Reading a nanobody interface on a MmcQ/YjbR family DNA-binding protein

The binder, a nanobody, covers a compact patch of the target, an alphaproteobacterial protein of the MmcQ/YjbR family. The patch combines a loop near the start of the chain, one face of the helix that follows, and the edge of a strand. Everything here is computed: complexes are modelled, and binding is judged from those models and how well their interfaces score, not from any experiment. Residues are numbered sequentially along each chain shown, so nanobody positions do not follow an antibody numbering scheme.

Target sequence: MTDASAQNVCFDRTALAKHLSGKFAEAPVAAGLAANGSVLEVFSSPDGTTWTIVLTQPNGATCVMASGEAWMGIKKVKKGKMS

Starting nanobody sequence: QVQLVESGGGLAQAGGSLRLSCAASGRIDDDWLHAWFRQPPGKEREFVAAGLLSVNSTYYADSVKGRFTISRDNAKNTVYLQMNSLKPEDTAVYYCAANRDSLLAYESAFDYWGQGTQVTVSS

Folding the sequences together gives this model.
Amino acid sequence: MTDASAQNVCFDRTALAKHLSGKFAEAPVAAGLAANGSVLEVFSSPDGTTWTIVLTQPNGATCVMASGEAWMGIKKVKKGKMS
Amino acid sequence: QVQLVESGGGLAQAGGSLRLSCAASGRIDDDWLHAWFRQPPGKEREFVAAGLLSVNSTYYADSVKGRFTISRDNAKNTVYLQMNSLKPEDTAVYYCAANRDSLLAYESAFDYWGQGTQVTVSS
């Protein structure tokens, strides 16, 4: 039997964003549109100390998919001055 | 350092109501994720309800949506589960839980758990 206690909880996006901002100082730093019309967003604190990944379904419900610490962008090797 | 204690369980008839309470014995803030889980006889513990109660946002398992309501009192040290239109399938040990540091709602993400209160619904 799969883990029946596994649950992605979903909230109104405005309420969730307010909570992430107030408690964790997290704000959106990346977003992507999925083929089914869902929007994936990464929220992160300014220094990357904490992050939360959420998915907004086409019906508007925003589900918490993952969270953690130490968010950092992946930088590419510089290939010239202003390329 | 924080202990959660459920109360309000007992015997109810189908169609009836019960109100469960989850009292905290230590300091908790209103911006924690609060949840209720239940363990029916012979089954694994399952999610019932969660609340971001400081922003009045809630989420329910499909099996209880429209019948159960999670809420918090003005003192913010007690979380409730109002259980209406009870069914025999609601028979279980009910647990409250809290997650201070994330909004993940799988069991291992919750740092604080109560000991459980029995709810029995007869037909």

On the target, the loop offers Ser5 to Asp12, with Val9 and Phe11 as greasy points. The helix offers Ala15, Lys18, His19 and Lys23, and the strand offers Val64 and Ala66. On the nanobody, Asp31 and Leu33 in CDR1 face Lys23 and Phe11. CDR2 brings Leu52, Val55, Ser57 and Tyr59 to the loop and helix. CDR3 lays Leu103, Leu104 and Ala105 along His19, the strand and Val9. Each candidate below changes the parent sequence, meaning the best design so far.

Candidate 1. Q: Does Tyr59Trp, in CDR2, hurt the binder's binding? A: Yes, it is predicted to hurt binding, and the parent sequence stays. Tyr59 hydrogen-bonds to the target's Gln7 and rests against Val9 and Cys10. Trp59 loses the Gln7 bond, gains one to the backbone of Cys10, and touches Val9 and Phe11. Nearby, the binder's Phe47 and Ala105 both let go of Val9. The larger ring probably disturbs a well-fitted neighborhood.

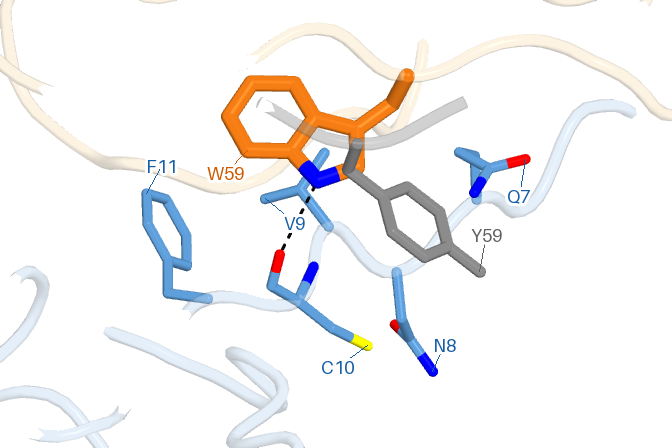
Tyr59Trp beside target residues Gln7, Val9, Cys10 and Phe11, with the old side chain gray, the new one orange and the target blue. Here and below, any dashes link polar atoms that lie close in one sampled model; the text counts only contacts that most of the models share.

Candidate 2. Q: Tighter or looser binding after Arg100Gln, in CDR3? A: Neither, really; the two are predicted to bind about equally, and the parent sequence stays. Arg100 meets the target's Lys23 through a hydrogen bond from its own backbone, and Gln100 keeps that bond. Since the side chain is not what makes the contact, swapping it plausibly matters little.

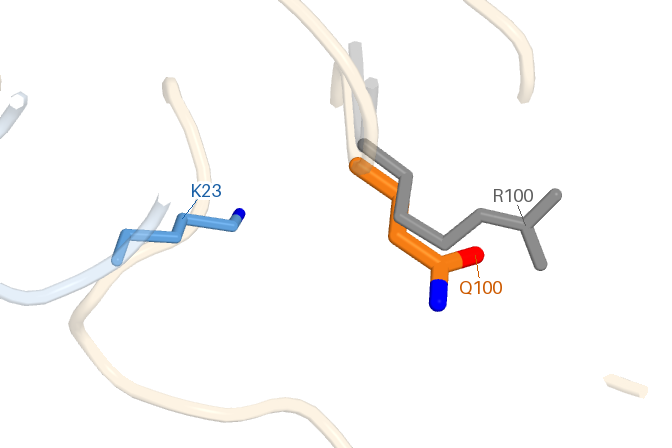
Arg100Gln beside target residue Lys23.

Candidate 3. Q: Is the Ser57Leu variant an improvement over the parent sequence for binding the target? A: No, it's a large step backward in the prediction, and the parent sequence stays. Ser57, in CDR2, sits against the target's Phe11. With Leu57 the model no longer settles on a trustworthy arrangement, so there are no new contacts to read. A bulkier, greasy side chain may simply not fit this small space.

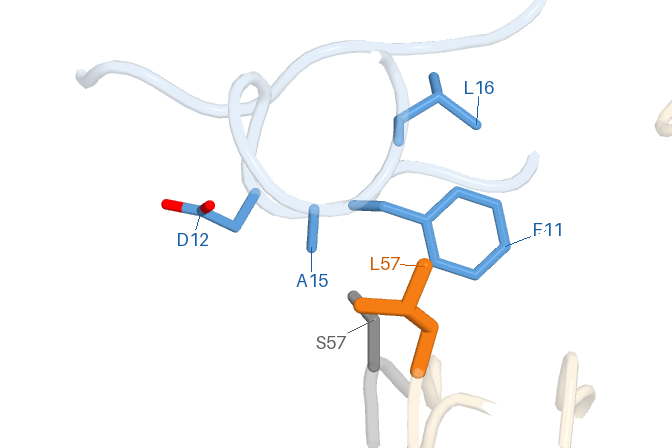
Ser57Leu beside target residues Phe11, Asp12, Ala15 and Leu16.

Candidate 4. Q: Could you give me your best estimate of whether Asp31Asn, Tyr59Arg and Leu104Arg together strengthen, weaken or preserve binding to the target? A: They weaken it greatly, by this computed estimate, and the parent sequence stays. Asp31 forms a salt bridge with the target's Lys23, Tyr59 bonds to Gln7, and Leu104 covers Ala66. The variant gives no dependable placement. Losing a negative charge and adding two positive ones near a lysine-bearing surface may contribute, but the mutations cannot be separated.

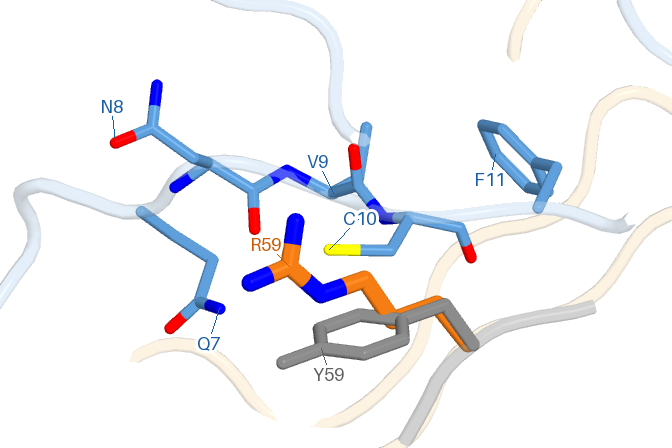
Tyr59Arg, laid onto the earlier design's pose, beside target residues Gln7, Val9, Cys10 and Phe11.

Candidate 5. Q: Does Ala105Ser, in CDR3, hurt the binder's binding? A: Yes, it is predicted to hurt binding badly, and the parent sequence stays. Ala105 is a small, nonpolar contact for the target's Val9. With Ser105 the modelled complex becomes too uncertain to interpret. Serine's polar group is a poorer match for valine, though that alone hardly accounts for so large a drop.

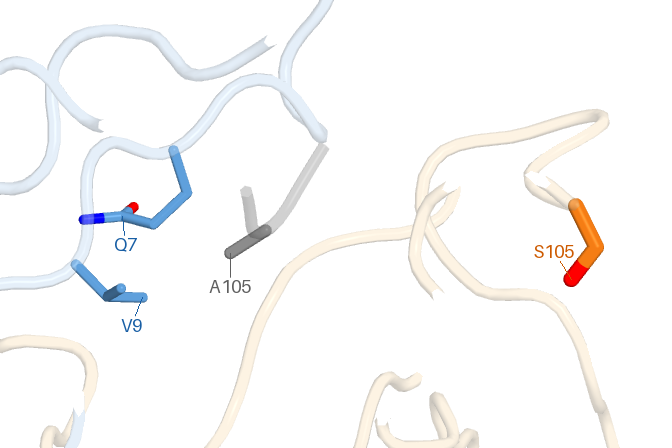
Ala105Ser, laid onto the earlier design's pose, beside target residues Gln7 and Val9.

Candidate 6. Q: Tighter or looser binding after Val55Asp, Leu103Pro and Glu107Asn together? A: Much looser, according to the prediction, and the parent sequence stays. Val55, in CDR2, touches the target's Ala15, Lys18 and His19. In CDR3, Leu103 touches His19 and Val64, and Glu107 touches Ser5. No reliable interface remains in the model. Two greasy contacts are replaced at once, which may be costly, but no single mutation can be blamed.

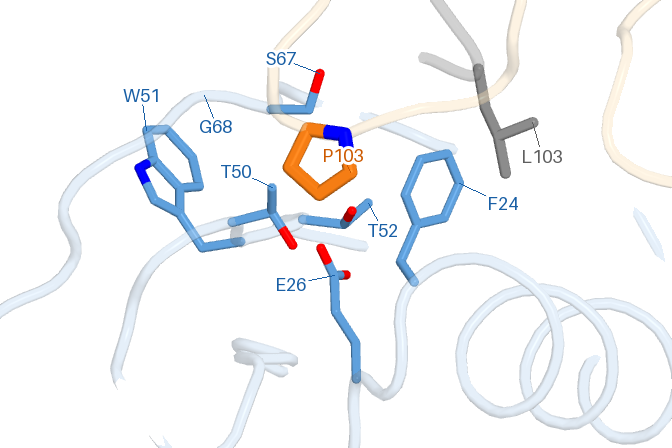
Leu103Pro, laid onto the earlier design's pose, near target residues Phe24, Glu26, Trp51 and Ser67.

Candidate 7. Q: Is the Ser108Glu variant an improvement over the parent sequence for binding the target? A: Yes, a predicted improvement, and Ser108Glu is carried into the parent sequence. The contacts do not explain it. Neither Ser108 nor Glu108, late in CDR3, holds a steady contact with the target, and the closest notable neighbor, the target's Asp3, carries the same negative charge as the new side chain.

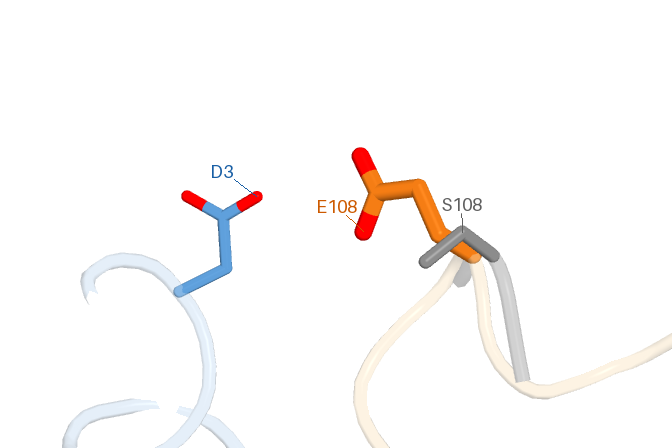
Ser108Glu beside target residue Asp3.

Candidate 8. Q: Could you give me your best estimate of whether Asp31Leu, Ser102Lys and Leu103Tyr together strengthen, weaken or preserve binding to the target? A: They weaken it greatly, by this computed estimate, and the parent sequence keeps only Ser108Glu. Asp31 pairs with the target's Lys23, Ser102 lightly meets Phe24 and Ser67, and Leu103 covers His19 and Val64. The new model offers no firm placement. Removing the charge partner of Lys23 may be part of the cost, but the three changes are tangled together.

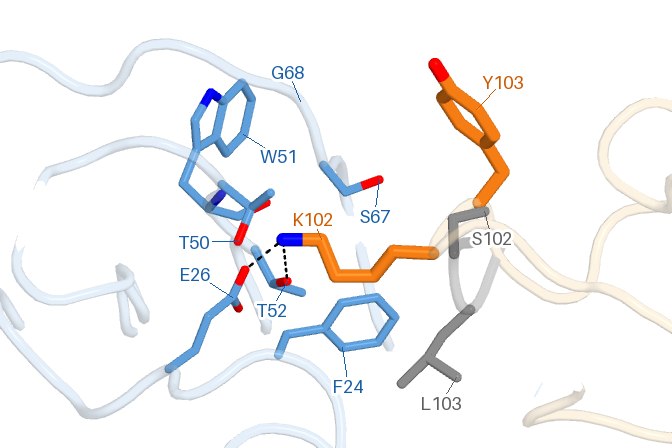
Ser102Lys and Leu103Tyr near target residues Phe24, Glu26, Trp51 and Ser67.

Candidate 9. Q: Does Ser54Asp, in CDR2, hurt the binder's binding? A: No, it is predicted to help, and Ser54Asp joins Ser108Glu in the parent sequence. Ser54 only grazes the target's His19, whereas Asp54 hydrogen-bonds to it and sits firmly against it. An acidic side chain is a sensible partner for histidine, which can hydrogen-bond and may carry a positive charge.

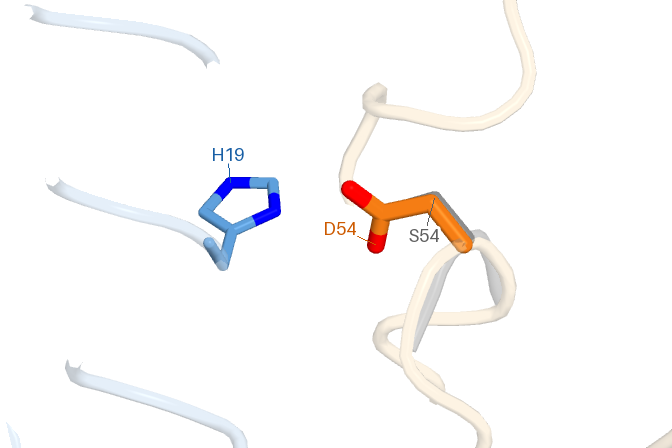
Ser54Asp beside target residue His19.

Candidate 10. Q: Tighter or looser binding after Leu52Phe, in CDR2? A: Much looser, by prediction, and the parent sequence stays. Leu52 lies against the target's Phe11 and His19. Phe52 is also greasy, yet the model loses any clear arrangement. The likely problem is size and shape rather than polarity: the flat ring may not fill the space that leucine occupies.

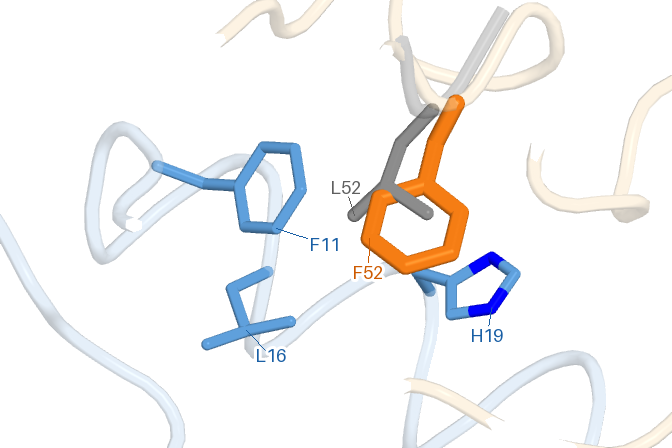
Leu52Phe beside target residues Phe11, Leu16 and His19.

Candidate 11. Q: Is the Ser102Gly variant an improvement over the parent sequence for binding the target? A: No, it's a predicted step backward, and the parent sequence stays. Ser102, in CDR3, makes light contact with the target's Phe24 and Ser67; Gly102, lacking a side chain, makes none that lasts. Leu104 gains Val64, but Leu33 loses Phe11. The lost contacts probably outweigh the gain.

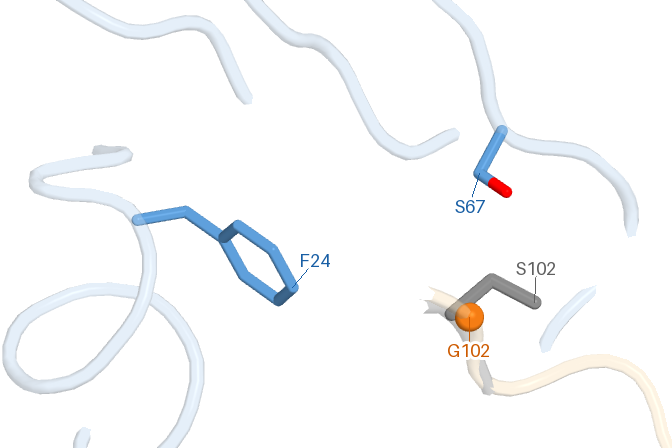
Ser102Gly beside target residues Phe24 and Ser67.

Candidate 12. Q: Could you give me your best estimate of whether Ser57Lys, in CDR2, strengthens, weakens or preserves binding to the target? A: It weakens binding greatly, by this computed estimate, and the parent sequence stays. Ser57 touches the target's Phe11 and hydrogen-bonds to the backbone of Asp12. Lys57 touches Phe11 and Ala15 and forms a salt bridge with Asp12, while Leu33 loses Phe11. These contacts do not account for so large a fall; a long side chain may be hard to accommodate here.

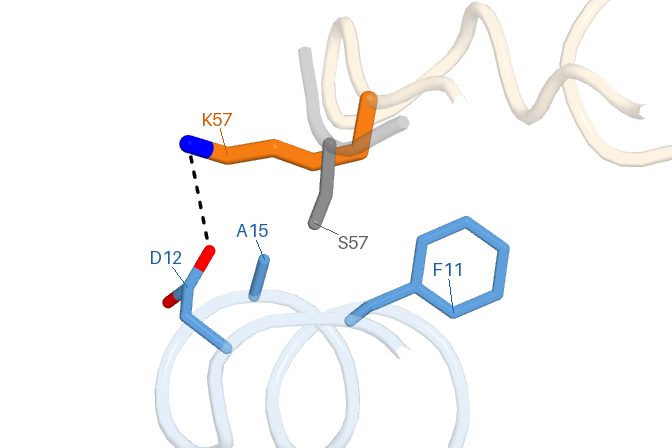
Ser57Lys beside target residues Phe11, Asp12 and Ala15.

Candidate 13. Q: Does Tyr59Pro, in CDR2, hurt the binder's binding? A: Yes, it is predicted to hurt binding badly, and the parent sequence stays. Tyr59 again bonds to the target's Gln7 and covers Val9 and Cys10. Pro59 leaves no arrangement worth reading. Proline has neither the aromatic ring nor the hydroxyl, so it cannot replace either kind of contact.

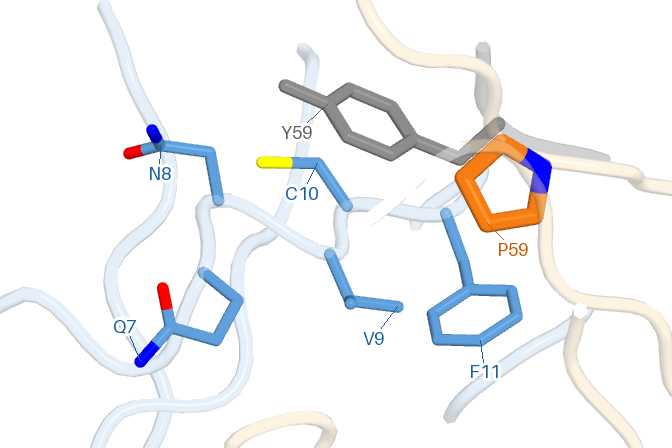
Tyr59Pro beside target residues Gln7, Val9, Cys10 and Phe11.

Candidate 14. Q: Tighter or looser binding after Asn56Asp, Asp101Arg and Tyr106Asp together? A: Tighter, by prediction, and all three mutations enter the parent sequence. Tyr106, in CDR3, rests on the target's Ala6; Asp106 instead hydrogen-bonds to the backbone of Ala6 and Gln7, and Ala105 gains Gln7. Position 56, in CDR2, has no steady contact before or after, and Arg101 only skims Phe24. The new hydrogen bonds are a plausible source of the gain, but it belongs to the trio.

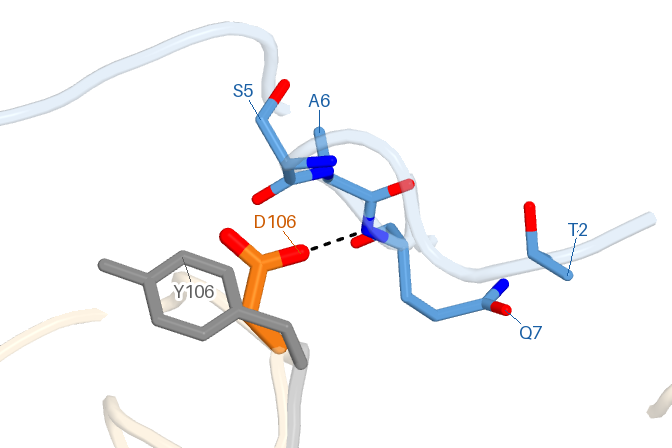
Tyr106Asp beside target residues Ser5, Ala6 and Gln7.

Candidate 15. Q: Is the Arg100Lys variant an improvement over the parent sequence for binding the target? A: No, it's predicted to be on par, and the parent sequence stays. As with glutamine earlier, the backbone at position 100 keeps its hydrogen bond to the target's Lys23. The side chain again appears to matter little.

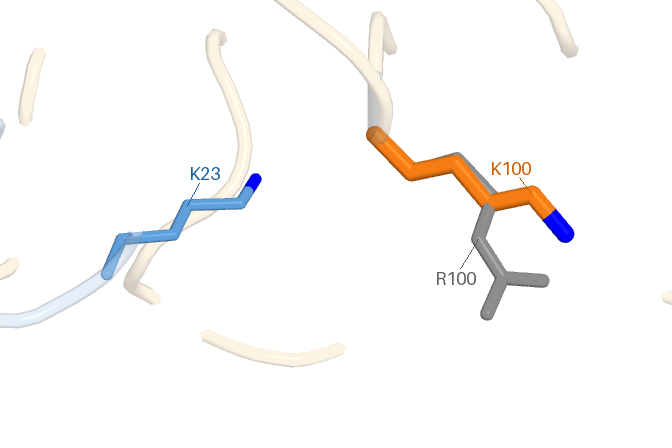
Arg100Lys beside target residue Lys23.

Candidate 16. Q: Could you give me your best estimate of whether Leu104Ser, in CDR3, strengthens, weakens or preserves binding to the target? A: It weakens binding, by this computed estimate, and the parent sequence stays. Leu104 covers the target's Ala66, while Ser104 holds no steady contact. A short polar side chain is a poor substitute for leucine's greasy surface here.

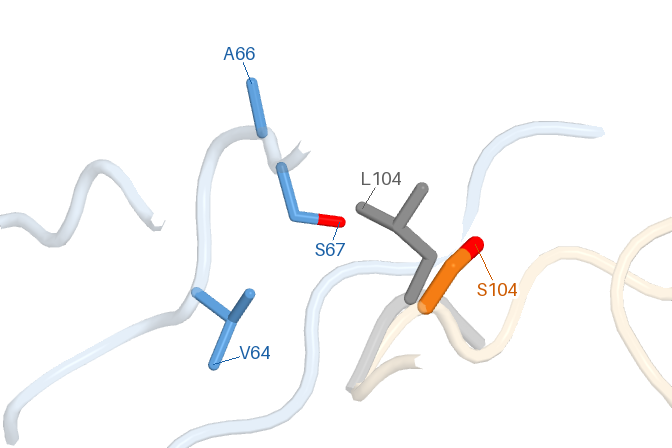
Leu104Ser beside target residues Val64, Ala66 and Ser67.

Candidate 17. Q: Does Leu52Val, in CDR2, hurt the binder's binding? A: Yes, it is predicted to hurt binding badly, and the parent sequence stays. Leu52 touches the target's Phe11 and His19; with Val52 the model finds no dependable arrangement. Valine is greasy but smaller, so, taken with the phenylalanine result, leucine's particular size and shape seem to matter.

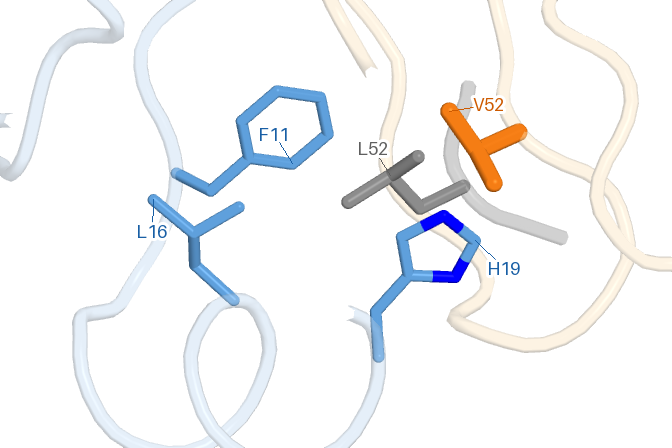
Leu52Val beside target residues Phe11, Leu16 and His19.

The overall best design carries Ser54Asp, Asn56Asp, Asp101Arg, Tyr106Asp and Ser108Glu. It is predicted to bind far better than the starting nanobody, though its modelled interface earns only moderate confidence.

Final nanobody sequence: QVQLVESGGGLAQAGGSLRLSCAASGRIDDDWLHAWFRQPPGKEREFVAAGLLDVDSTYYADSVKGRFTISRDNAKNTVYLQMNSLKPEDTAVYYCAANRRSLLADEEAFDYWGQGTQVTVSS

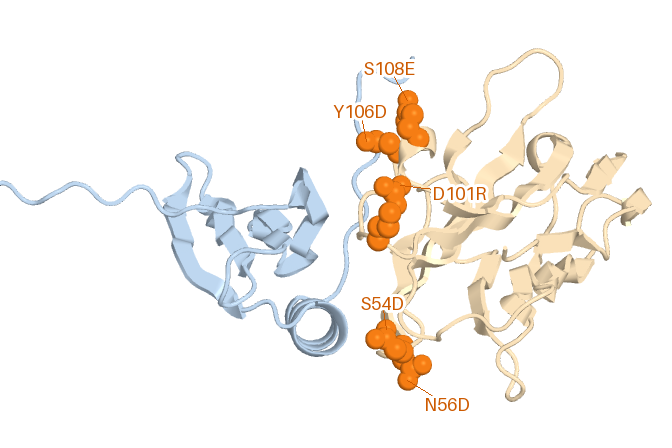
The whole final complex, with the target pale blue, the binder pale orange and the side chains that differ from the start shown as orange spheres.

What this target wants from a binder

The predictions favor a snug, greasy core with polar contacts around it. Leu52 should stay leucine, since both a larger and a smaller greasy residue fail against Phe11 and His19. Leu104 should stay greasy over Ala66. Position 105 favors a small, nonpolar alanine against Val9, and position 57 a small serine near Phe11 and Asp12, because both leucine and lysine do badly there. Tyr59 suits the loop better than tryptophan or proline.

Acidic side chains look useful in two places: Asp54 against His19, and, less certainly because it arrives with two other mutations, Asp106 against the backbone of Ala6 and Gln7. Glu108 also helps, for reasons the contacts leave open. Position 100 tolerates arginine, glutamine or lysine, as its backbone makes the contact. Ser102 is better kept than cut back to glycine.

Asp31, Val55 and Leu103 make sensible contacts with Lys23, the helix and Val64, and keeping them is prudent, but they change only within failing groups, so their individual worth is unproven. Above all, the predictions advise against resizing the tightly fitted CDR2 positions or putting polar groups where the target is greasy.